# Side-chain replacements in a helical minibinder against an Hsp90 ATPase activator homologue

The site on this target, an activator of Hsp90 ATPase homologue 1/2-like C-terminal domain-containing protein from Pseudomonadota, posed a mixed chemical problem. An acid-rich helix lay beside loops bearing lysines, a tryptophan and exposed backbone, so a binder had to cover nonpolar surface while accommodating both kinds of charge. All structures and binding effects reported here came from computation, not experiment.

Target sequence: MTTTNTITIAPVRKSLRVNAGQAHAFEVFTSGLDRWWPRKASIGSAPLKQNVLEPRRGGRWYQIGEDGSRADVGKILVWEPPHRFVMSWDINSSWKPDANVSSEVEVRFLPDGENATRVELEHRKFEQMGAEAGEKMRNDVDGGWPEILEHFKQAAEA

Starting binder, 79 residues: QSSLKEILRRIDEIFEFLFWLLYQEYKEYKKNGGDPEEARSEYGMKSWRLMRIYSRMRRRMERLIEEEERRKKKRKSSQ

Predicted starting complex, target first:
């Protein structure tokens, strides 16, 4: 076994507790995505009109802007309801589509009693972009996930 | 109403306006024949960065409001 540690970029990790059961939290995060995702968290060229996640392994994640434009974010790599899913983030550090340098977002839903769930998000694999580009993308998304997850929490607890 | 709550409301209004300005800038760029792919990447990147700043400010204001409300409860319960 060889050491491969030429560059290492820390994953973005966020954790929050929601007062909702596991299955409900999972459903709100996934099937409910369009309802709670902030309009201002657009990956495209305009404020968000639609945020679409196709609920299956191989399903696509894409956004439709108010200007009618479509922005493809990635696809579902792992689909294990109600426990977790993993999606790719096929966006490079210049915020352009590039599946050759994709990163991954995992969301896990851990029961915390019957009526609460600990939700853990990990955005990882920034090293595939190279050291400078990877750190740039990491810092960009590290700043955005907390606000997005707060909107999720509010929707899950409604 | 608390003056801290009014300050938070004004912060929300300011950031709503800043997000609107950001979109107008890239709408004009696209209208004037700018590269659609470049407009997409610039708007997306900048909207996420602005959202980070807004989120940090909003969370700090919420903590200050909670602290003030705790002080008011303590004062009221001492009557």
């Amino acid at each position: 076994m060889t050491t491969t540690n030429t560059i290492t970029i820390a994953p973005v990790r966020k954790s929050l507790r929601v007062n909702a059961g596991q299955a409900h939290a999972f459903e709100v995060f996934t099937s409910g995505l369009d309802r709670w995702w902030p309009r201002k968290a657009s990956i495209g060229s305009a404020p968000l009109k639609q945020n679409v996640l196709e609920p299956r392994r191989g399903g696509r994640w894409y956004q439709i802007g108010e200007d009618g434009s479509r922005a493809d974010v990635g696809k579902i790599l792992v689909w294990e309801p109600p426990h977790r899913f993993v999606m790719s983030w096929d966006i490079n550090s210049s915020w352009k589509p590039d599946a050759n340098v994709s990163s991954e977002v995992e969301v896990r839903f851990l029961p915390d009693g019957e009526n609460a769930t600990r939700v853990e998000l990990e955005h990882r694999k920034f090293e595939q972009m190279g050291a400078e580009a990877g750190e740039k993308m990491r810092n960009d998304v590290d700043g955005g996930w907390p606000e997005i997850l707060e909107h999720f929490k509010q929707a899950a607890e409604a | 109403q608390s003056s801290l709550k009014e300050i938070l409301r004004r912060i929300d209004e300011i950031f709503e306006f800043l997000f609107w300005l950001l979109y107008q800038e890239y709408k004009e760029y696209k209208k004037n024949g700018g590269d659609p792919e470049e407009a997409r990447s610039e708007y997306g990147m900048k909207s996420w960065r602005l959202m980070r700043i807004y989120s940090r400010m909003r969370r700090r204001m919420e903590r200050l409001i909670e602290e003030e409300e705790r002080r008011k409860k303590k004062r009221k319960s001492s009557q």

The binder engaged the site mainly through its second helix, with support from the first. Each trial applied replacements to the incumbent, the best design up to that point, and was compared with it.

## Trial 1: W48M

Binder W48, on the second helix, lay against a largely nonpolar patch formed by target W89, W95, V141, G144 and I148. Its replacement with methionine was predicted to impair binding. No reliable bound arrangement emerged, suggesting that the starting interface depended on the broad indole ring.

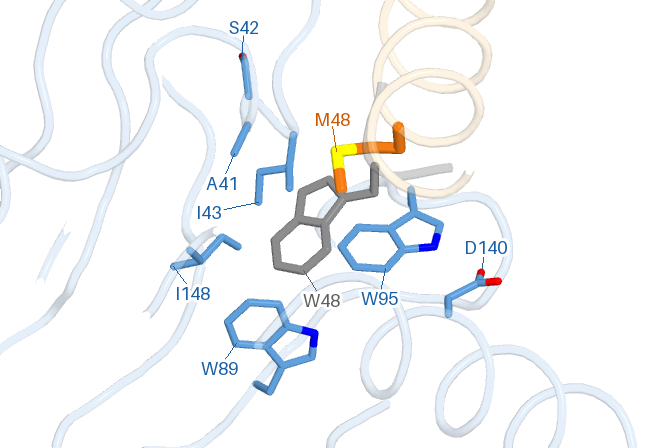
W48M near target W89, W95 and I148, with the old side chain gray, the new one orange and target residues blue. Only one of the repeated predictions is pictured each time, with dashes for its possible hydrogen bonds; the description keeps to bonds found in a majority of the models.

## Trial 2: F19Q/R40K/M45D

On the binder's first helix, F19 touched target K40. On the second, R40 hydrogen-bonded to the backbone of target I43 and W95, and M45 rested against that tryptophan. The variant was predicted to bind more weakly and could not be placed with confidence. Lost nonpolar contact, lysine's more limited hydrogen bonding or a new acid near target D140 could each have contributed.

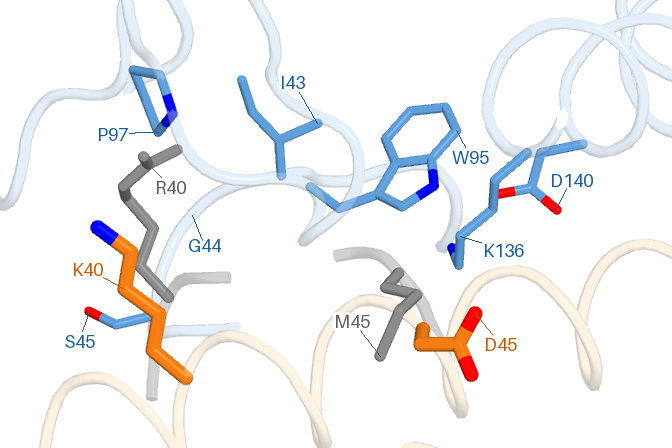
R40K and M45D with target I43, W95 and D140.

## Trial 3: F19D/A39M/S47E

Binder F19 covered part of target K40, A39 had no persistent partner, and S47 hydrogen-bonded to the backbone of target S42. Together, the replacements were predicted to impair binding. The docking was uncertain, although two new carboxylates may have been costly to strip of water.

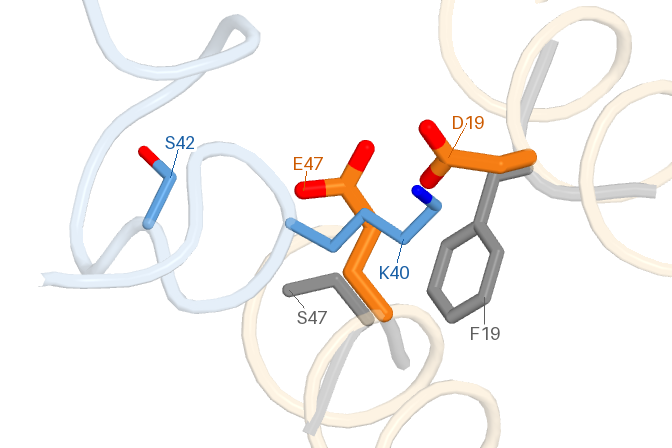
S47E and F19D near target K40 and S42, with the variant overlaid on the earlier design's pose.

## Trial 4: S41G/G44M/M45S

Along the second helix, binder S41 contacted target W95 and K96, G44 grazed the target's S42–G44 loop and W95, and M45 also met W95. This set was predicted to improve binding and became the incumbent.

Binder M44 now lay against target S42, I43 and W95, S45 hydrogen-bonded to target D140, and G41 only brushed the surface. Binder R52 gained a salt bridge to target D142, while E38 lost one to target K96. Moving the methionine plausibly filled space beside the tryptophan and freed position 45 for a polar contact, but no replacement could be credited individually.

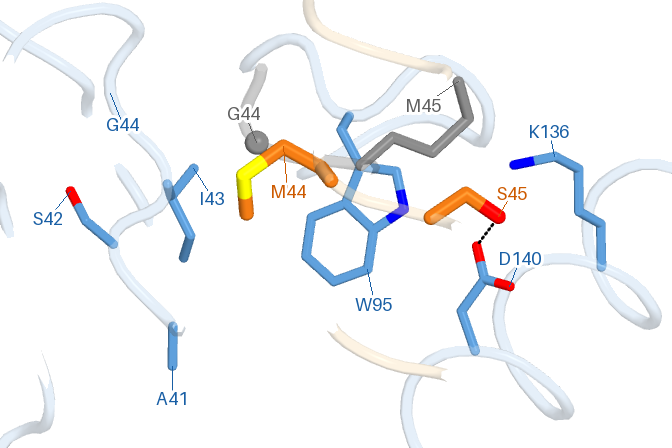
G44M and M45S with target S42, I43, W95 and D140.

## Trial 5: F19Y/R49A/S55A

Binder F19 still touched target K40, R49 formed a salt bridge with target D140, and S55 skimmed target P146 and E147. Predicted binding was weaker, and the incumbent was retained. With no dependable model of the complex, loss of the ion pair was only one possible cause.

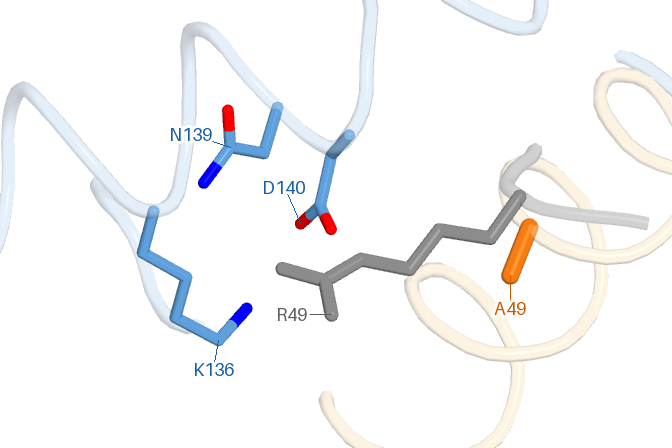
R49A beside target K136, N139 and D140.

## Trial 6: F19Y/E37D/W48M

Binder F19 lay on target K40, and E37 scarcely reached target S94 and K96. Binder W48 occupied a wide patch that included target W37, W89, W95 and I148. The combination was predicted to bind more tightly, and all three replacements were carried forward.

Binder Y19 kept the lysine contact and added a hydrogen bond to target E147, while D37 formed a salt bridge with target K96. Binder M48 touched only target W95 and D140, and R49 lost its salt bridge. The new polar contacts may have offset the smaller footprint, or the methionine now at position 44 may have made the tryptophan dispensable. Either way, W48M fared differently here than it had alone in the starting design.

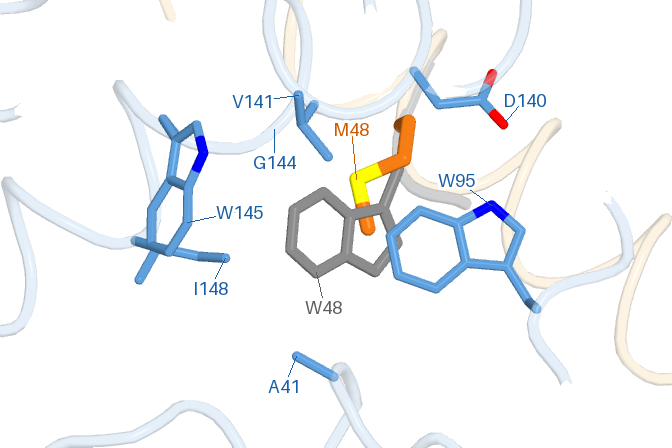
W48M with target W95, D140 and I148.

## Trial 7: G41N/S45Q/R52Y

Binder G41 sat just within reach of target S94 and W95, and S45 hydrogen-bonded to target K136 and D140. Binder R52 paired with target D142 and bonded to the backbone of N139 and G143. Replacing all three was predicted to impair binding severely. No convincing complex was obtained; tyrosine could not have kept the salt bridge, and the larger amides may have crowded the interface.

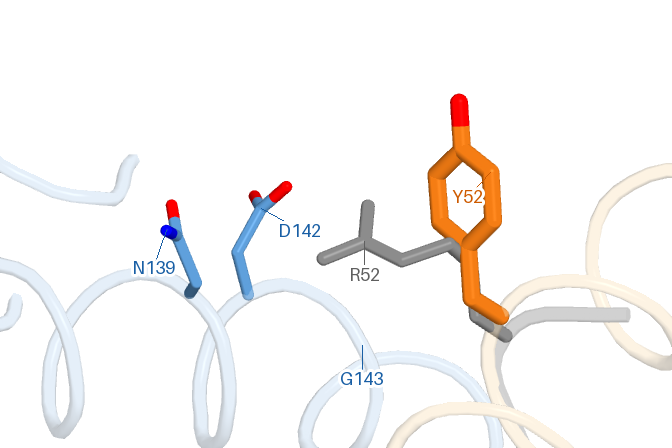
R52Y near target N139, D142 and G143, with the variant superimposed on the earlier design's pose.

## Trial 8: D37R/R40Q/R59K

Binder D37 was paired with target K96, R40 bonded to the backbone of target I43, and R59 grazed target P146. The resulting design was predicted to bind more weakly. Binder R37 still touched the lysine but without a salt bridge, Q40 bonded to the backbone of target S42 instead, and K59 had no lasting contact. Placing a positive charge beside target K96 was a likely liability, though it was not tested alone.

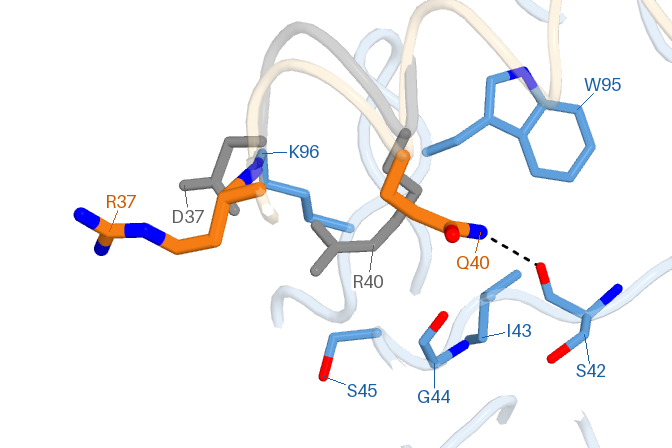
R40Q and D37R with target S42, I43 and K96.

## Trial 9: M51L

Binder M51, on the second helix, spanned target K40, G144 and E147. Leucine at this position was predicted to impair binding substantially. It retained only the E147 contact. Binder S55 gained a hydrogen bond to that glutamate, but Y19 lost one, and R52 lost its backbone bond to target G143. The shorter, branched side chain probably could not lie across the glycine as flexible methionine did, which disturbed its neighbours.

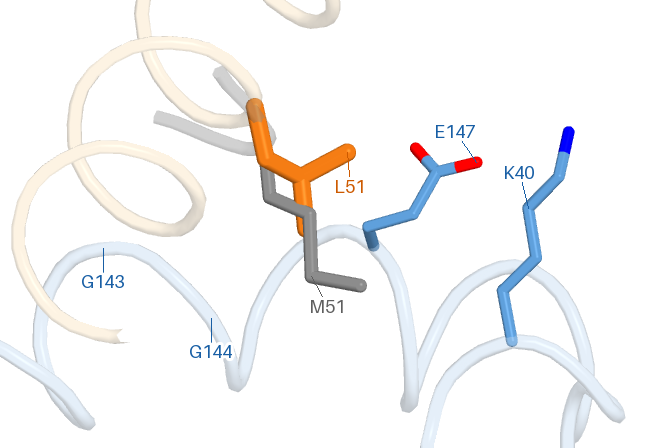
M51L with target K40, G144 and E147.

## Trial 10: R40L/M44V/S45N

Binder R40 held the backbone of target I43, M44 leaned on target W95, and S45 bonded to target K136 and D140. This variant was predicted to bind far more weakly, and its placement was unresolved. Leucine offered no side-chain hydrogen bond, and valine had less reach and a lower helix propensity than methionine, so several causes were plausible.

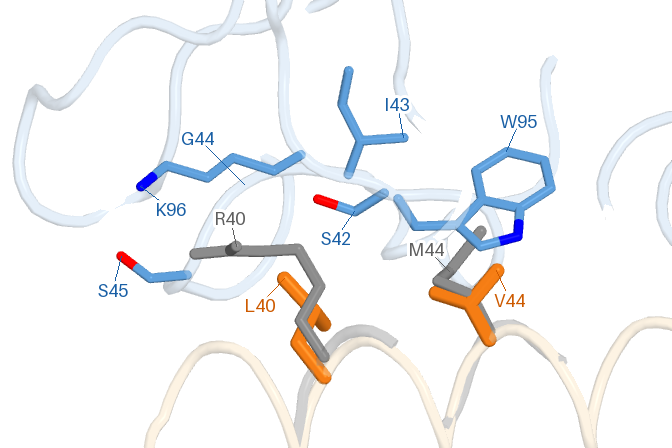
R40L and M44V near target I43 and W95, with the variant laid over the earlier design's pose.

## Trial 11: S47V

Binder S47, on the second helix, no longer had a stable target contact. Valine was predicted to improve binding and entered the incumbent. It nestled against target K40, while binder M51 reached target I148 and G41 gained a backbone hydrogen bond to target S94. A small nonpolar group probably suited the hydrocarbon stem of the lysine better than an unpaired hydroxyl did.

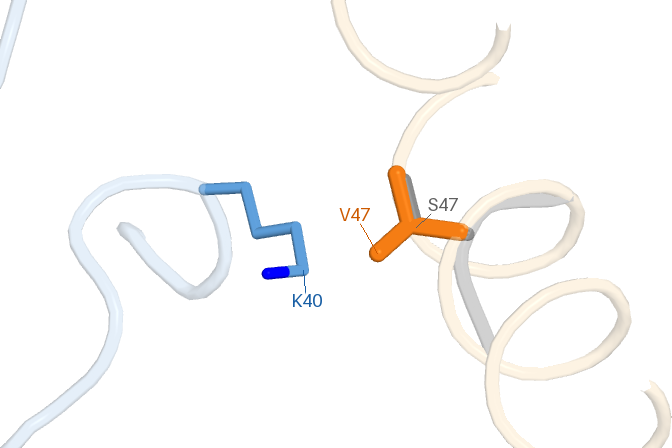
S47V beside target K40.

## Trial 12: S55A

The hydroxyl of binder S55 bonded to the backbone of target E147. Its removal was predicted to impair binding. Alanine rested on target P146 and E147, and hydrogen bonds from binder K30 to target S45 and from binder R52 to target N139 disappeared. The serine may have helped seat the helix, since the changes extended well beyond its own contact.

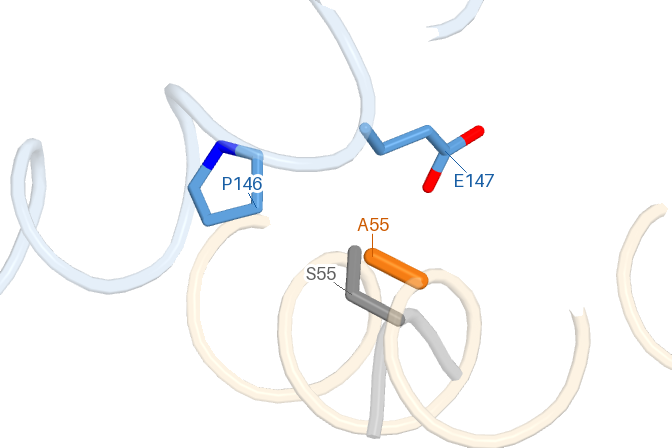
S55A with target P146 and E147.

## Trial 13: S45Q

Binder S45 bridged target K136 and D140 through hydrogen bonds. With glutamine as the sole replacement, the design was predicted to bind more weakly. The new side chain made only marginal contact with either residue, and binder S55 lost its backbone bond. Polarity alone seemed insufficient, as glutamine was probably too long for this geometry.

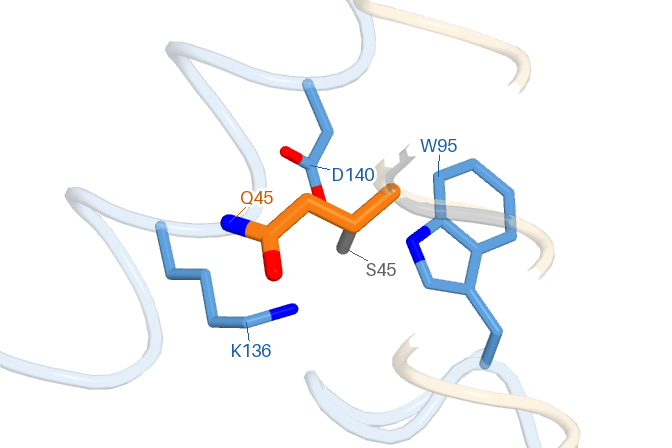
S45Q with target W95, K136 and D140.

## Trial 14: Y26L

Binder Y26, on the first helix, lightly touched target G44 and S45. Leucine left predicted binding essentially unchanged and was not adopted. It made no sustained contact, suggesting that the ring had contributed little at this edge.

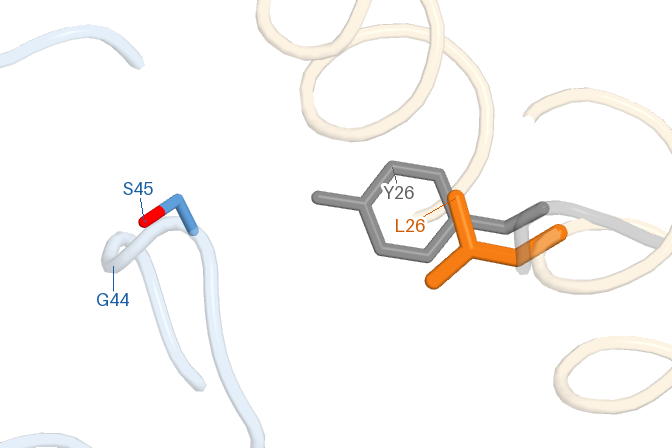
Y26L near target G44 and S45.

## Trial 15: Y19L/R40K/M44T

Binder Y19 touched target K40 and hydrogen-bonded to E147. Binder R40 bonded to the backbone of target I43, and M44 covered target A41 and W95. The three replacements were predicted to impair binding greatly. No trustworthy complex resulted, but as in trial 10, changing positions 40 and 44 together may have undermined the hold on the target's loops.

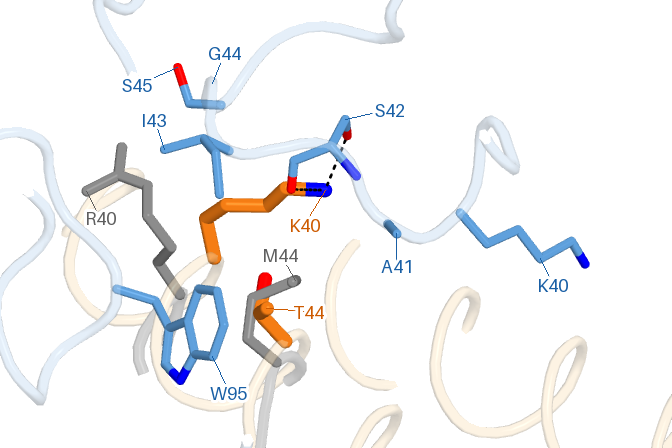
R40K and M44T with target A41, I43 and W95.

## Trial 16: K31A/R52G/S55A

Binder K31 had no regular partner, R52 engaged target N139, D142 and G143, and S55 bonded to the backbone of target E147. Weaker binding was predicted. Binder G52 kept only the backbone bond to target G143, A55 lay on target P146 and E147, and A31 remained out of contact. Losing the salt bridge may have mattered, but S55A alone had already been unfavorable, so the arginine's share was unclear.

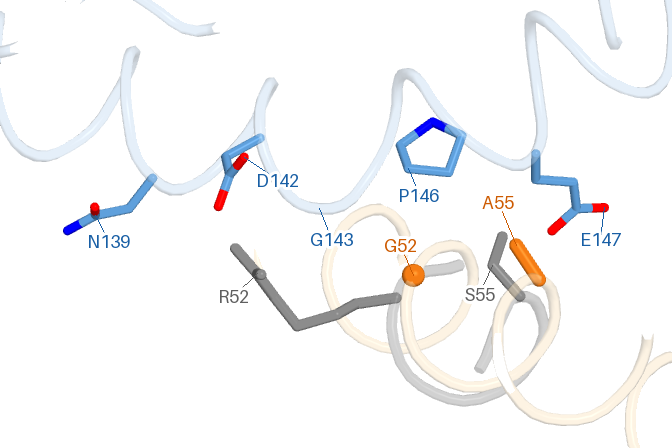
R52G and S55A with target N139, D142, P146 and E147.

## Trial 17: M48F/S55K/R59Y

Binder M48 contacted target W95 and D140, S55 bonded to the backbone of target E147, and R59 brushed target P146. The variant was predicted to bind much more weakly.

Binder F48 added contact with target G144 and K55 formed a salt bridge with target E150, while Y59 found no partner. However, binder V47 lost target K40, M51 lost target I148, and R52 lost a hydrogen bond to target N139. The bulkier residues may have shifted the helix, costing more than their new contacts returned.

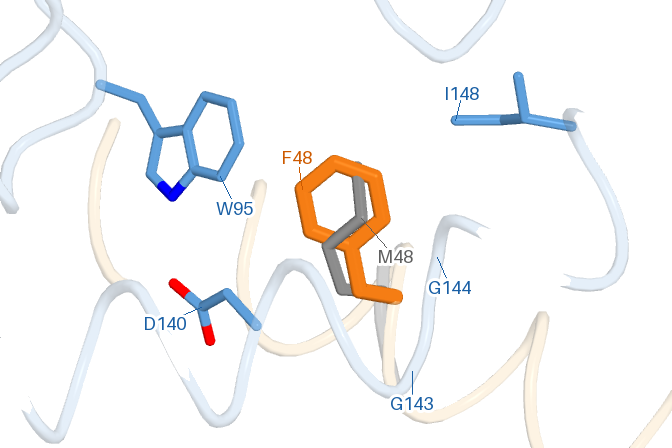
M48F with target W95, D140 and G144.

## Trial 18: Y19F

Binder Y19 lay against target K40 and E147, hydrogen-bonding to the latter. Phenylalanine was predicted to bind about as tightly, and the incumbent stayed. The ring kept its lysine contact, although the hydroxyl's bond and the backbone bond of binder S55 were lost. Neither bond therefore appeared essential in itself.

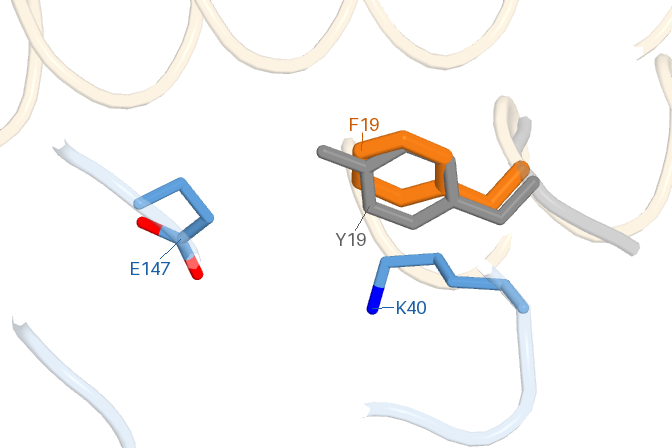
Y19F with target K40 and E147.

## Trial 19: Y29A/Y54H/R56K

Binder Y54 rested on target E147, whereas Y29 on the first helix and R56 on the second had no consistent target contact. These replacements were predicted to improve binding and were kept.

Binder H54 still touched the glutamate, and A29 and K56 remained without partners. Binder R58 gained a salt bridge to target E147 and contact with E150, while hydrogen bonds from binder Y19, G41 and S55 were lost. The smaller ring may have admitted the arginine, but the contacts did not establish which replacement mattered.

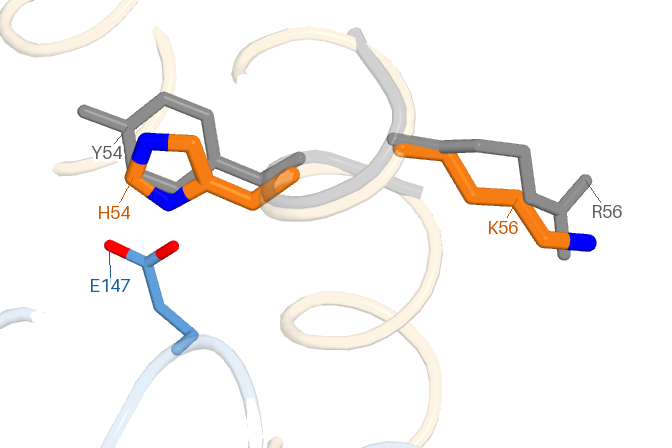
Y54H and R56K with target E147.

## The resulting design

The trial 19 variant was the best overall. It had a confidently modelled interface and was predicted to bind far more tightly than the starting design, from which it differed by F19Y/Y29A/E37D/S41G/G44M/M45S/S47V/W48M/Y54H/R56K.

Final sequence: QSSLKEILRRIDEIFEFLYWLLYQEYKEAKKNGGDPDEARGEYMSKVMRLMRIHSKMRRRMERLIEEEERRKKKRKSSQ

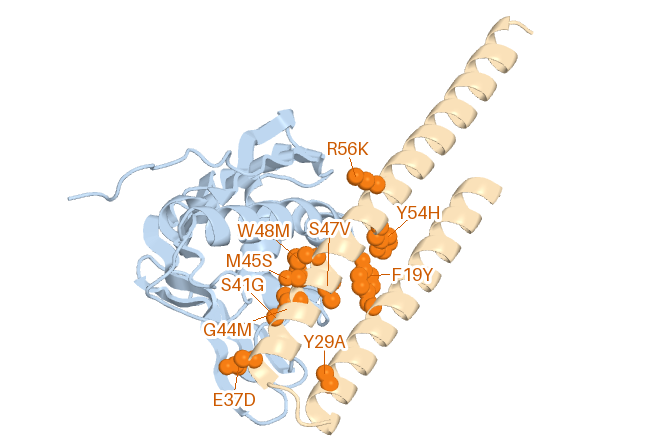
The whole final complex, with the target pale blue, the binder pale orange and side chains that differ from the start as orange spheres.

## What the predictions favored

The predictions favored a flexible nonpolar centre on the binder: methionines at 44 and 48 against target W95, and methionine at 51 across target G144. Valine at 47 and an aromatic ring at 19 covered target K40. Around this centre, serine suited position 45, facing target K136 and D140, and outperformed alanine at 55.

The best design also placed binder D37 against target K96, R40 against the backbone of target I43, R52 against target D142 and R58 against target E147. None of these was tested alone, so the support was firmer for positions 45, 47, 51 and 55.

The clearest replacements to avoid were leucine at 51, glutamine at 45 and alanine at 55. Combined trials also cautioned against a positive charge at 37, removal of the arginine at 40 or 52, short branched residues at 44, and added bulk at 48 and 55 once the methionine centre was in place.